# A nanobody against a helical face of an XRE family regulator

The surface this nanobody covers is mostly helical. On one stretch of helix, the target, an XRE family transcriptional regulator from Alphaproteobacteria, displays leucine, phenylalanine, alanine and isoleucine side chains, a nonpolar patch bordered by glutamate, arginine and histidine.

Target sequence: MSRASSIKAAANGRKSRIAPVDFTLFALFLEARRIHRGKSPTRVAKEADVEVDAVFRAARGRDPGLDEFLALCAWIGEEPALFLKKEVRHGQARCL

Starting nanobody: ELQLVESGGGLVQAGGSLTVSCAASGDISNITLLGWSRQAPGKERELVAEITSDGITNYADTVKGRFTISRDNAKNTLYLQMNSLKPEDTAMYYCAAVQFVDGRLSAHWGQGTQVTVSG

Predicted starting complex, target first:
Amino acid sequence: MSRASSIKAAANGRKSRIAPVDFTLFALFLEARRIHRGKSPTRVAKEADVEVDAVFRAARGRDPGLDEFLALCAWIGEEPALFLKKEVRHGQARCL
Amino acid sequence: ELQLVESGGGLVQAGGSLTVSCAASGDISNITLLGWSRQAPGKERELVAEITSDGITNYADTVKGRFTISRDNAKNTLYLQMNSLKPEDTAMYYCAAVQFVDGRLSAHWGQGTQVTVSG
Repeated sequence: MSRASSIKAAANGRKSRIAPVDFTLFALFLEARRIHRGKSPTRVAKEADVEVDAVFRAARGRDPGLDEFLALCAWIGEEPALFLKKEVRHGQARCL
Repeated sequence: ELQLVESGGGLVQAGGSLTVSCAASGDISNITLLGWSRQAPGKERELVAEITSDGITNYADTVKGRFTISRDNAKNTLYLQMNSLKPEDTAMYYCAAVQFVDGRLSAHWGQGTQVTVSG
């Protein structure tokens, strides 16, 4: 619930500098976790209860859909907020 | 600490080919995934290609069939062979690595190498 609220707030901040989701970073984390757990994309889809096409889209750095993104965050085991794009902070803007 | 250094960028005519390289050094242990992303001026960074530790590859639709990612484990070097280049491929190309250390994932990026496709 709070994770979904954070992402929705970021997406709904049309007049502010709210960062959208960094799907490149998301793809890297999704694929790294999948490989670490030894799971196929089909198995990820089954475990996250999403269509396998959404897993493939996410793995390619594309938007899988909001519900699918949230489900895949839960599967990865990371807060959705980790994947929001961030403003540069005094030259320390890193994806960590 | 893992370090990534890209090289091999340059200017090439449309239809041409170019190979960029990424040398990995320092703490290269437990790298689960290597990849290339790119960012054109004024645009968002996008994933181009990735390769797993066991050699499975994945490509963006915009480059599939034209680009080939590969790695040389003996040299700790990642390659991106780019064929049939288009002006739309003009971007800074970044090497990326994901390590798995102590139950945590961390992403690392290189400094980038510029590829410019004219024509």

Numbering runs sequentially along each chain and follows no antibody scheme. All structures and binding effects described here are computed predictions, and none is an experimental observation.

At the outset, the binder's three recognition loops, CDR1, CDR2 and CDR3, cover the target helix from Leu28 to His36. The framework also takes part, with binder Glu44 and Arg45 forming salt bridges to target Lys85 and Asp22, respectively. Each design mutates the best nanobody so far, called the incumbent, and is compared with it. Mutations carry forward only when their design becomes the incumbent.

## 1. Thr52→Ser

Binder Thr52, in CDR2, rests against target Ile35. Shortening it to serine is computed to be favorable, and this design becomes the incumbent. Serine keeps the contact, while binder Phe100 gains one with target Arg33. The threonine methyl group seems dispensable, although the contacts do not show why removing it helps.

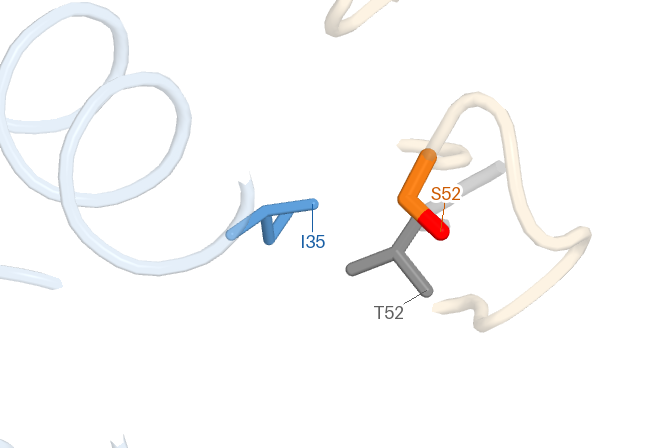
Thr52→Ser beside target Ile35, with the old side chain in gray, the new one in orange and the target residue in blue. Each close-up shows one of several predicted models, with close polar atoms joined by dashes; the text goes by what most predictions agree on, which may be fewer bonds.

## 2. Ser52→Tyr/Ser53→His/Phe100→Lys

In the binder's CDR2, Ser52 contacts target Ile35 and Ser53 grazes it, while Phe100 of CDR3 lies against target Arg33 and His36. The triple mutation is computed to be strongly unfavorable. No reliable bound arrangement emerges. Two new rings may crowd the helix, or the lysine may be repelled by target Arg33, but these effects cannot be separated.

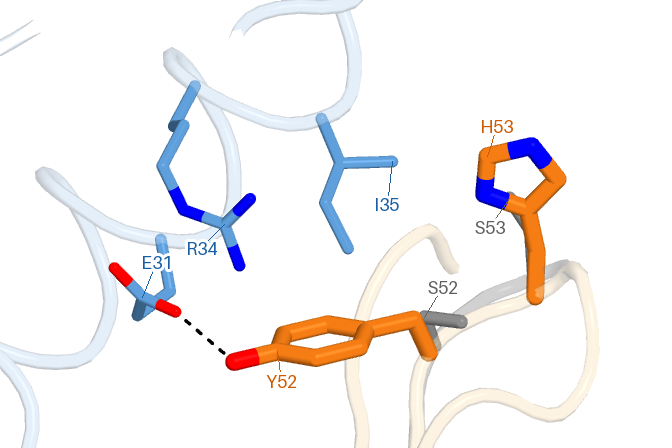
Ser52→Tyr/Ser53→His with target Glu31, Arg34 and Ile35.

## 3. Phe100→Ser

This mutation removes the CDR3 ring that meets target Arg33 and His36. Its computed effect is neutral, so the incumbent stays. Serine makes no persistent contact with the target, which suggests that the ring contributes little to predicted binding despite touching the helix.

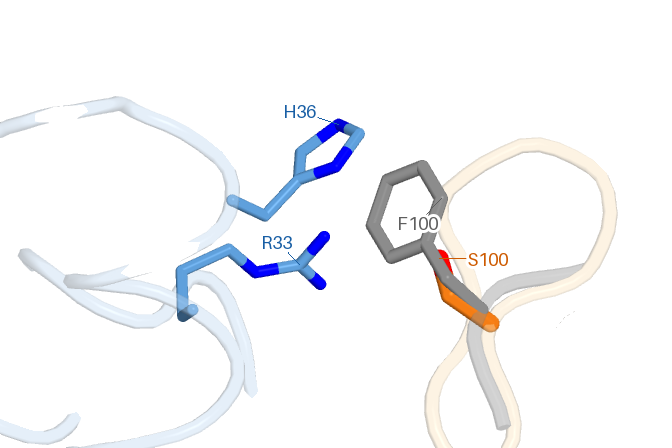
Phe100→Ser with target Arg33 and His36.

## 4. Leu105→Arg

Binder Leu105, in CDR3, sits among target Phe29, Ala32 and Arg33. Arginine here is computed to be strongly unfavorable, and the nanobody can no longer be placed on the target with confidence. A likely cause is that a positive charge is forced onto a largely nonpolar site, next to the target's own arginine.

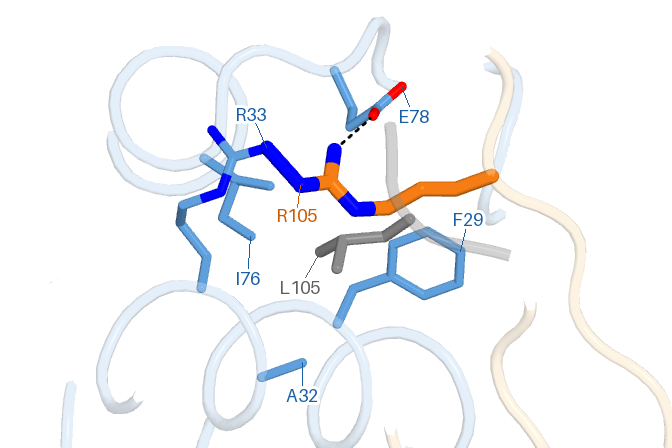
Leu105→Arg with target Phe29, Ala32, Arg33, Ile76 and Glu78.

## 5. Leu33→Trp

In CDR1, binder Leu33 leans on target Leu28 and Glu31. Enlarging it to tryptophan is computed to be highly unfavorable. The indole keeps both partners and reaches target Ala32, but binder Thr32 loses its own contact with that alanine. The ring may be too bulky to fit without displacing its neighbor.

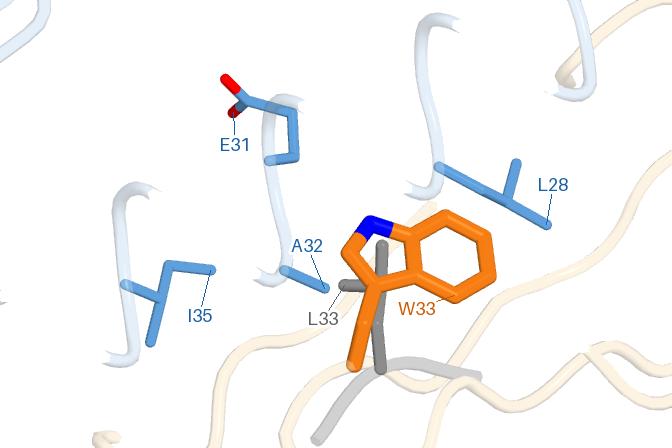
Leu33→Trp with target Leu28, Glu31, Ala32 and Ile35.

## 6. Ser106→Phe

Binder Ser106, in CDR3, only brushes target Phe29. With phenylalanine in its place, predicted binding is essentially unchanged, and serine is retained. The new ring is just as marginal a partner for Phe29, and binder Phe100 loses contact with target Arg33. Nearness alone apparently does not bring two aromatic rings into a useful fit.

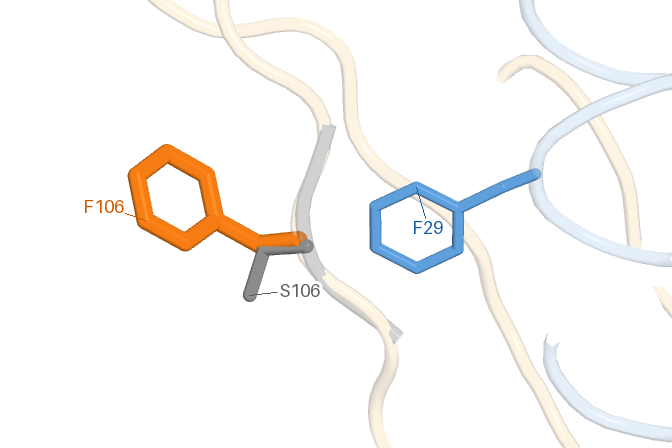
Ser106→Phe with target Phe29.

## 7. Ser52→Trp/Asn58→Phe/Gly103→Gln

In the binder's CDR2, Ser52 meets target Ile35 and Asn58 skims target Ala59. Gly103 of CDR3 makes a backbone hydrogen bond to target Arg33. Together the mutations are computed to be unfavorable.

The tryptophan covers target Glu31 and Ile35, and the phenylalanine reaches target Arg60. However, the glutamine has no stable partner, and binder Thr32 parts from target Ala32. The lost interactions may outweigh the added aromatic surface, though no single mutation can be blamed.

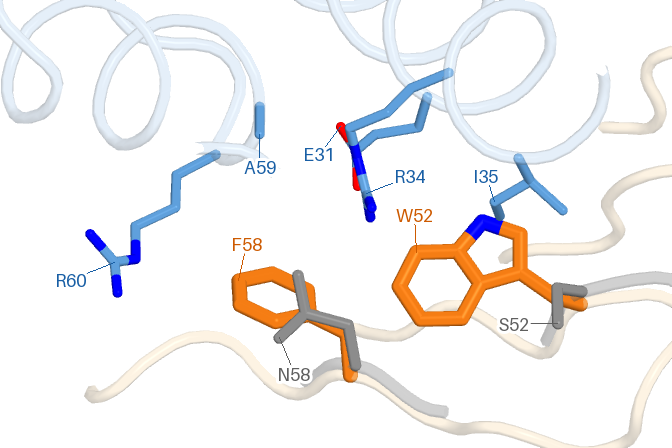
Ser52→Trp/Asn58→Phe with target Glu31, Arg34, Ile35, Ala59 and Arg60.

## 8. Thr32→Ile

In the incumbent, Thr32 of CDR1 lies against target Ala32 and Ile35. Isoleucine is computed to be strongly favorable and joins Ser52 in the new incumbent. It touches the same residues, while binder Phe100 gives up its contact with target Arg33.

Threonine and isoleucine both branch at the β-carbon, but isoleucine carries an ethyl group in place of the hydroxyl. The gain probably comes from presenting hydrocarbon to two side chains that cannot offer a hydroxyl any hydrogen bond.

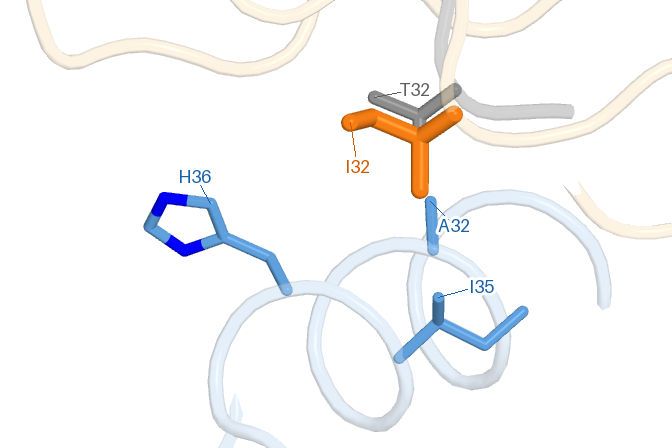
Thr32→Ile with target Ala32, Ile35 and His36.

## 9. Leu105→Thr

A smaller, polar residue replaces the CDR3 leucine that spans target Phe29, Ala32 and Arg33. The computed result is strongly unfavorable. Threonine still touches Phe29 and forms a hydrogen bond to Arg33, but it loses Ala32. Elsewhere, binder Ile32 gains target His36 and binder Phe100 regains target Arg33. These additions apparently cannot replace the leucine's nonpolar coverage.

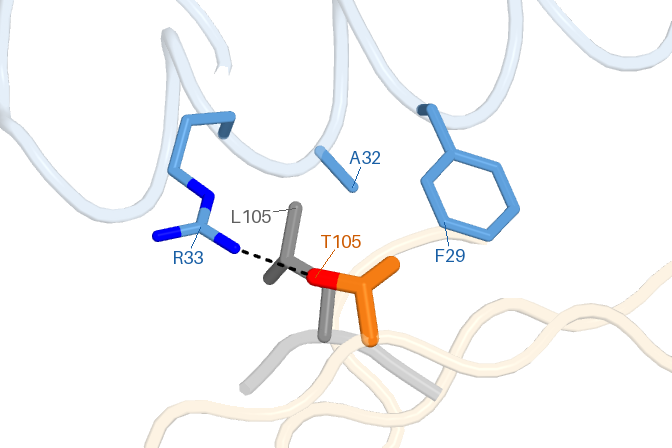
Leu105→Thr with target Phe29, Ala32 and Arg33.

## 10. Ile32→Leu/Phe100→Tyr/Arg104→Lys

Binder Ile32 contacts target Ala32 and Ile35. In CDR3, Phe100 meets target His36 and Arg104 forms a salt bridge with target Glu78. The combination is computed to be neutral and is not kept.

The leucine touches target Ala32 and His36, the tyrosine stays on His36, and the lysine does not sustain the salt bridge. Binder Leu47 adds a backbone hydrogen bond to target Thr24, and binder Glu50 comes against target Glu31. Each conservative exchange may be tolerated, or gains and losses may cancel.

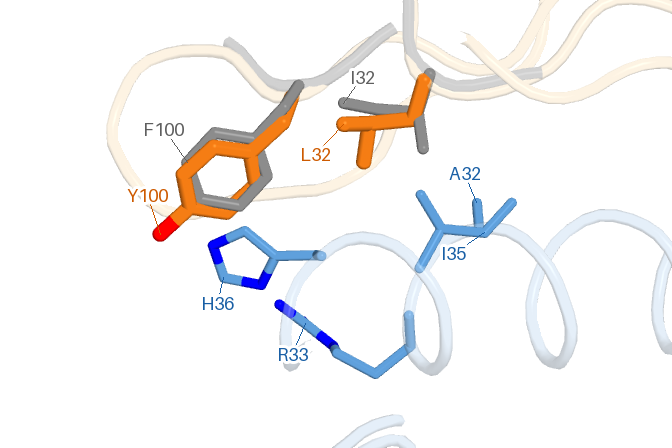
Ile32→Leu/Phe100→Tyr with target Ala32, Arg33, Ile35 and His36.

## 11. Leu33→Phe

Phenylalanine takes the place of the CDR1 leucine that adjoins target Leu28 and Glu31. This is computed to be strongly unfavorable. The ring keeps those contacts and adds target Ala32, and binder Ile32 reaches target His36, but framework Leu47 separates from target Arg60. As with tryptophan, the site seems poorly shaped for an aromatic ring, which may shift the way the nanobody sits.

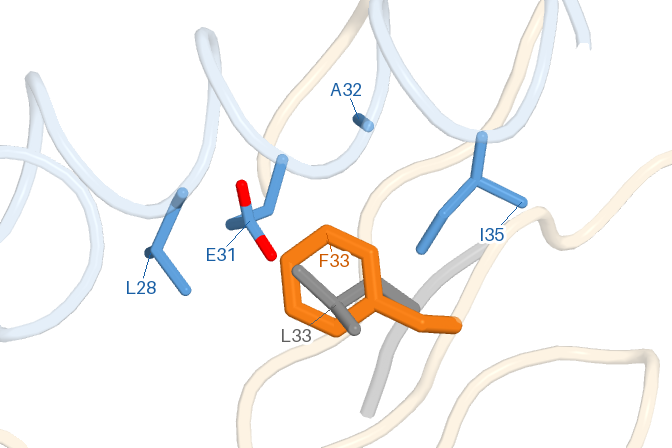
Leu33→Phe with target Leu28, Glu31, Ala32 and Ile35.

## 12. Ile32→Arg

Binder Ile32, over target Ala32 and Ile35, becomes a long, charged residue. The mutation is computed to be highly unfavorable. Arginine makes only glancing contact with target Ala32 and His36. Its guanidinium group probably stays in water, leaving the nonpolar patch poorly covered.

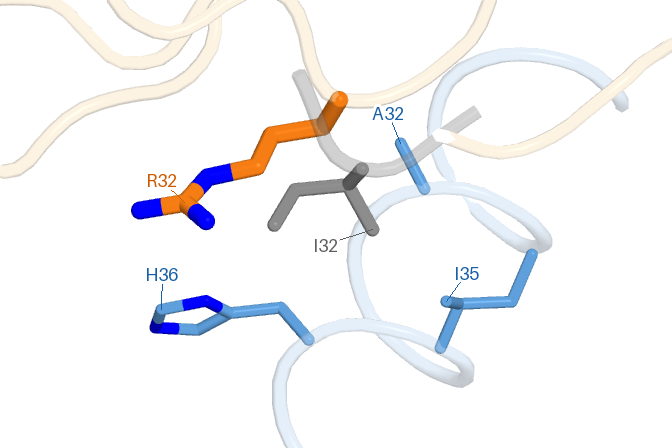
Ile32→Arg with target Ala32, Ile35 and His36.

## 13. Phe100→Tyr

Made alone, this mutation adds a hydroxyl to the CDR3 ring beside target His36. Predicted binding stays about level, and the incumbent stands. Tyrosine preserves the contact, and its hydroxyl appears to add nothing useful.

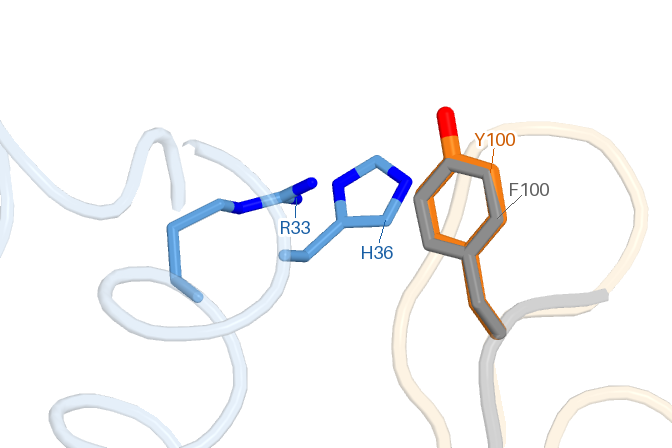
Phe100→Tyr with target Arg33 and His36.

## 14. Ala107→Gly

Binder Ala107, in CDR3, touches target Phe29. Deleting its methyl group is computed to be neutral, so alanine remains. Glycine scarcely reaches the ring, suggesting that this small contact matters much less than those of nearby binder Leu105.

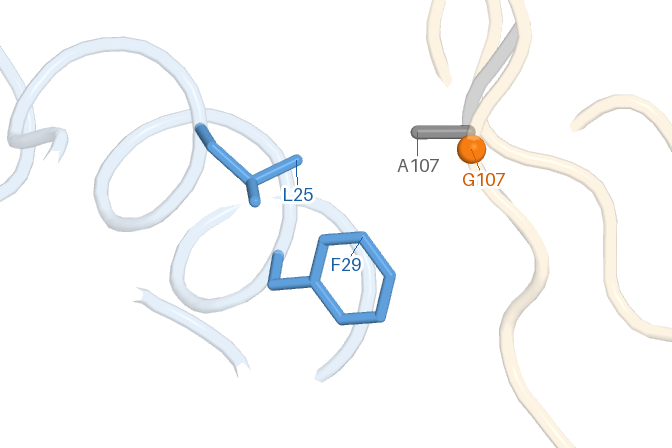
Ala107→Gly with target Leu25 and Phe29.

## 15. Leu34→Glu/Val101→Leu/Asp102→Arg

Binder Leu34 belongs to CDR1, and Val101 and Asp102 to CDR3. None is in lasting contact with the target. The set is computed to be favorable, and all three mutations enter the incumbent. The new residues do not engage the target consistently either, so the contacts leave the gain unexplained. An effect on loop shape or charge distribution is possible, and no one mutation can be credited.

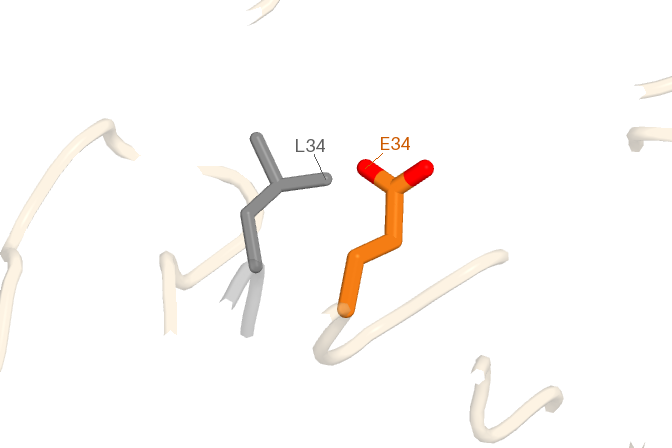
Leu34→Glu, with no target residue near enough to be drawn.

## 16. Phe100→Tyr

Binder Phe100 still rests on target His36, but is now followed in its loop by Leu101 and Arg102. In this setting, too, tyrosine is computed to be neutral and is not adopted. The His36 contact persists, and the altered neighbors seem to create no role for the hydroxyl.

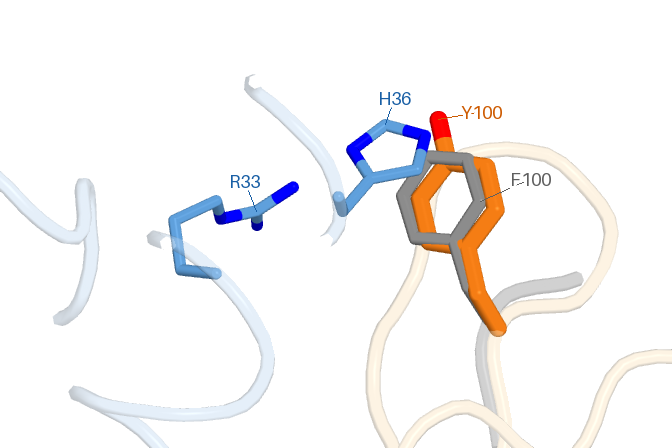
Phe100→Tyr beside target Arg33 and His36.

## 17. Leu105→Thr

Within the altered CDR3, binder Leu105 still contacts target Phe29, Ala32 and Arg33. The change to threonine is computed to be unfavorable, and leucine stays. Threonine retains only Phe29, this time without the hydrogen bond, while binder Phe100 picks up target Arg33. The penalty is milder than in design 9, but its likely source is the same: a side chain too short and polar to cover the site.

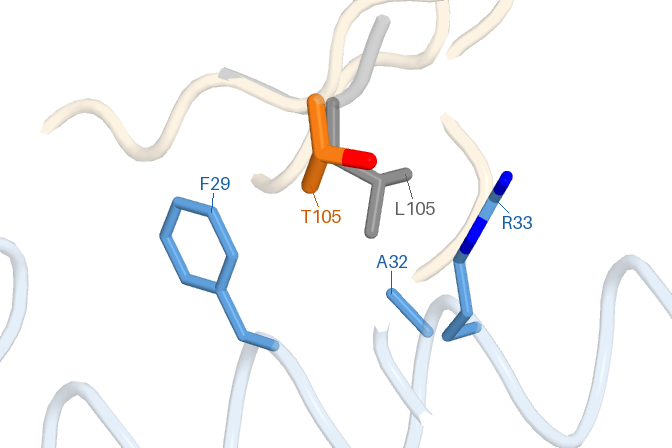
Leu105→Thr beside target Phe29, Ala32 and Arg33.

## What the target asks of a binder

The best design overall is design 15, which carries Thr32→Ile/Leu34→Glu/Thr52→Ser/Val101→Leu/Asp102→Arg. Relative to the starting nanobody, these mutations are computed to be strongly favorable, and the interface is predicted with confidence.

Final nanobody: ELQLVESGGGLVQAGGSLTVSCAASGDISNIILEGWSRQAPGKERELVAEISSDGITNYADTVKGRFTISRDNAKNTLYLQMNSLKPEDTAMYYCAAVQFLRGRLSAHWGQGTQVTVSG

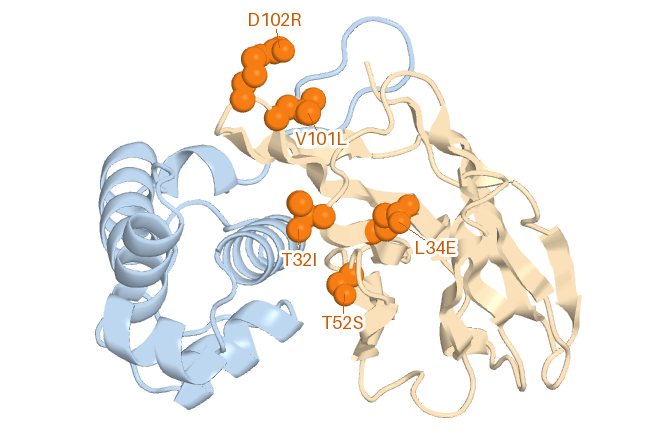
The whole final complex, with the target in pale blue, the binder in pale orange and the side chains that differ from the start as orange spheres.

The predictions favor medium-sized aliphatic side chains at three binder positions. Ile32 covers target Ala32 and Ile35, Leu33 fits against target Leu28, Glu31 and Ala32, and Leu105 spans target Phe29, Ala32 and Arg33. They also favor a small serine at binder position 52 and, as a group, binder Glu34, Leu101 and Arg102. Binder positions 100, 106 and 107 are indifferent to the single mutations tried.

Around this center, binder Val98 and Trp109 meet target Leu28, and framework Glu44, Arg45 and Leu47 engage target Lys85, Thr24 and Arg60, respectively. These binder residues are never mutated, so their importance is untested.

The predictions argue against arginine at binder positions 32 and 105, threonine at either, and aromatic rings at 33. On this surface, matching shape and polarity appears to count for more than adding contacts.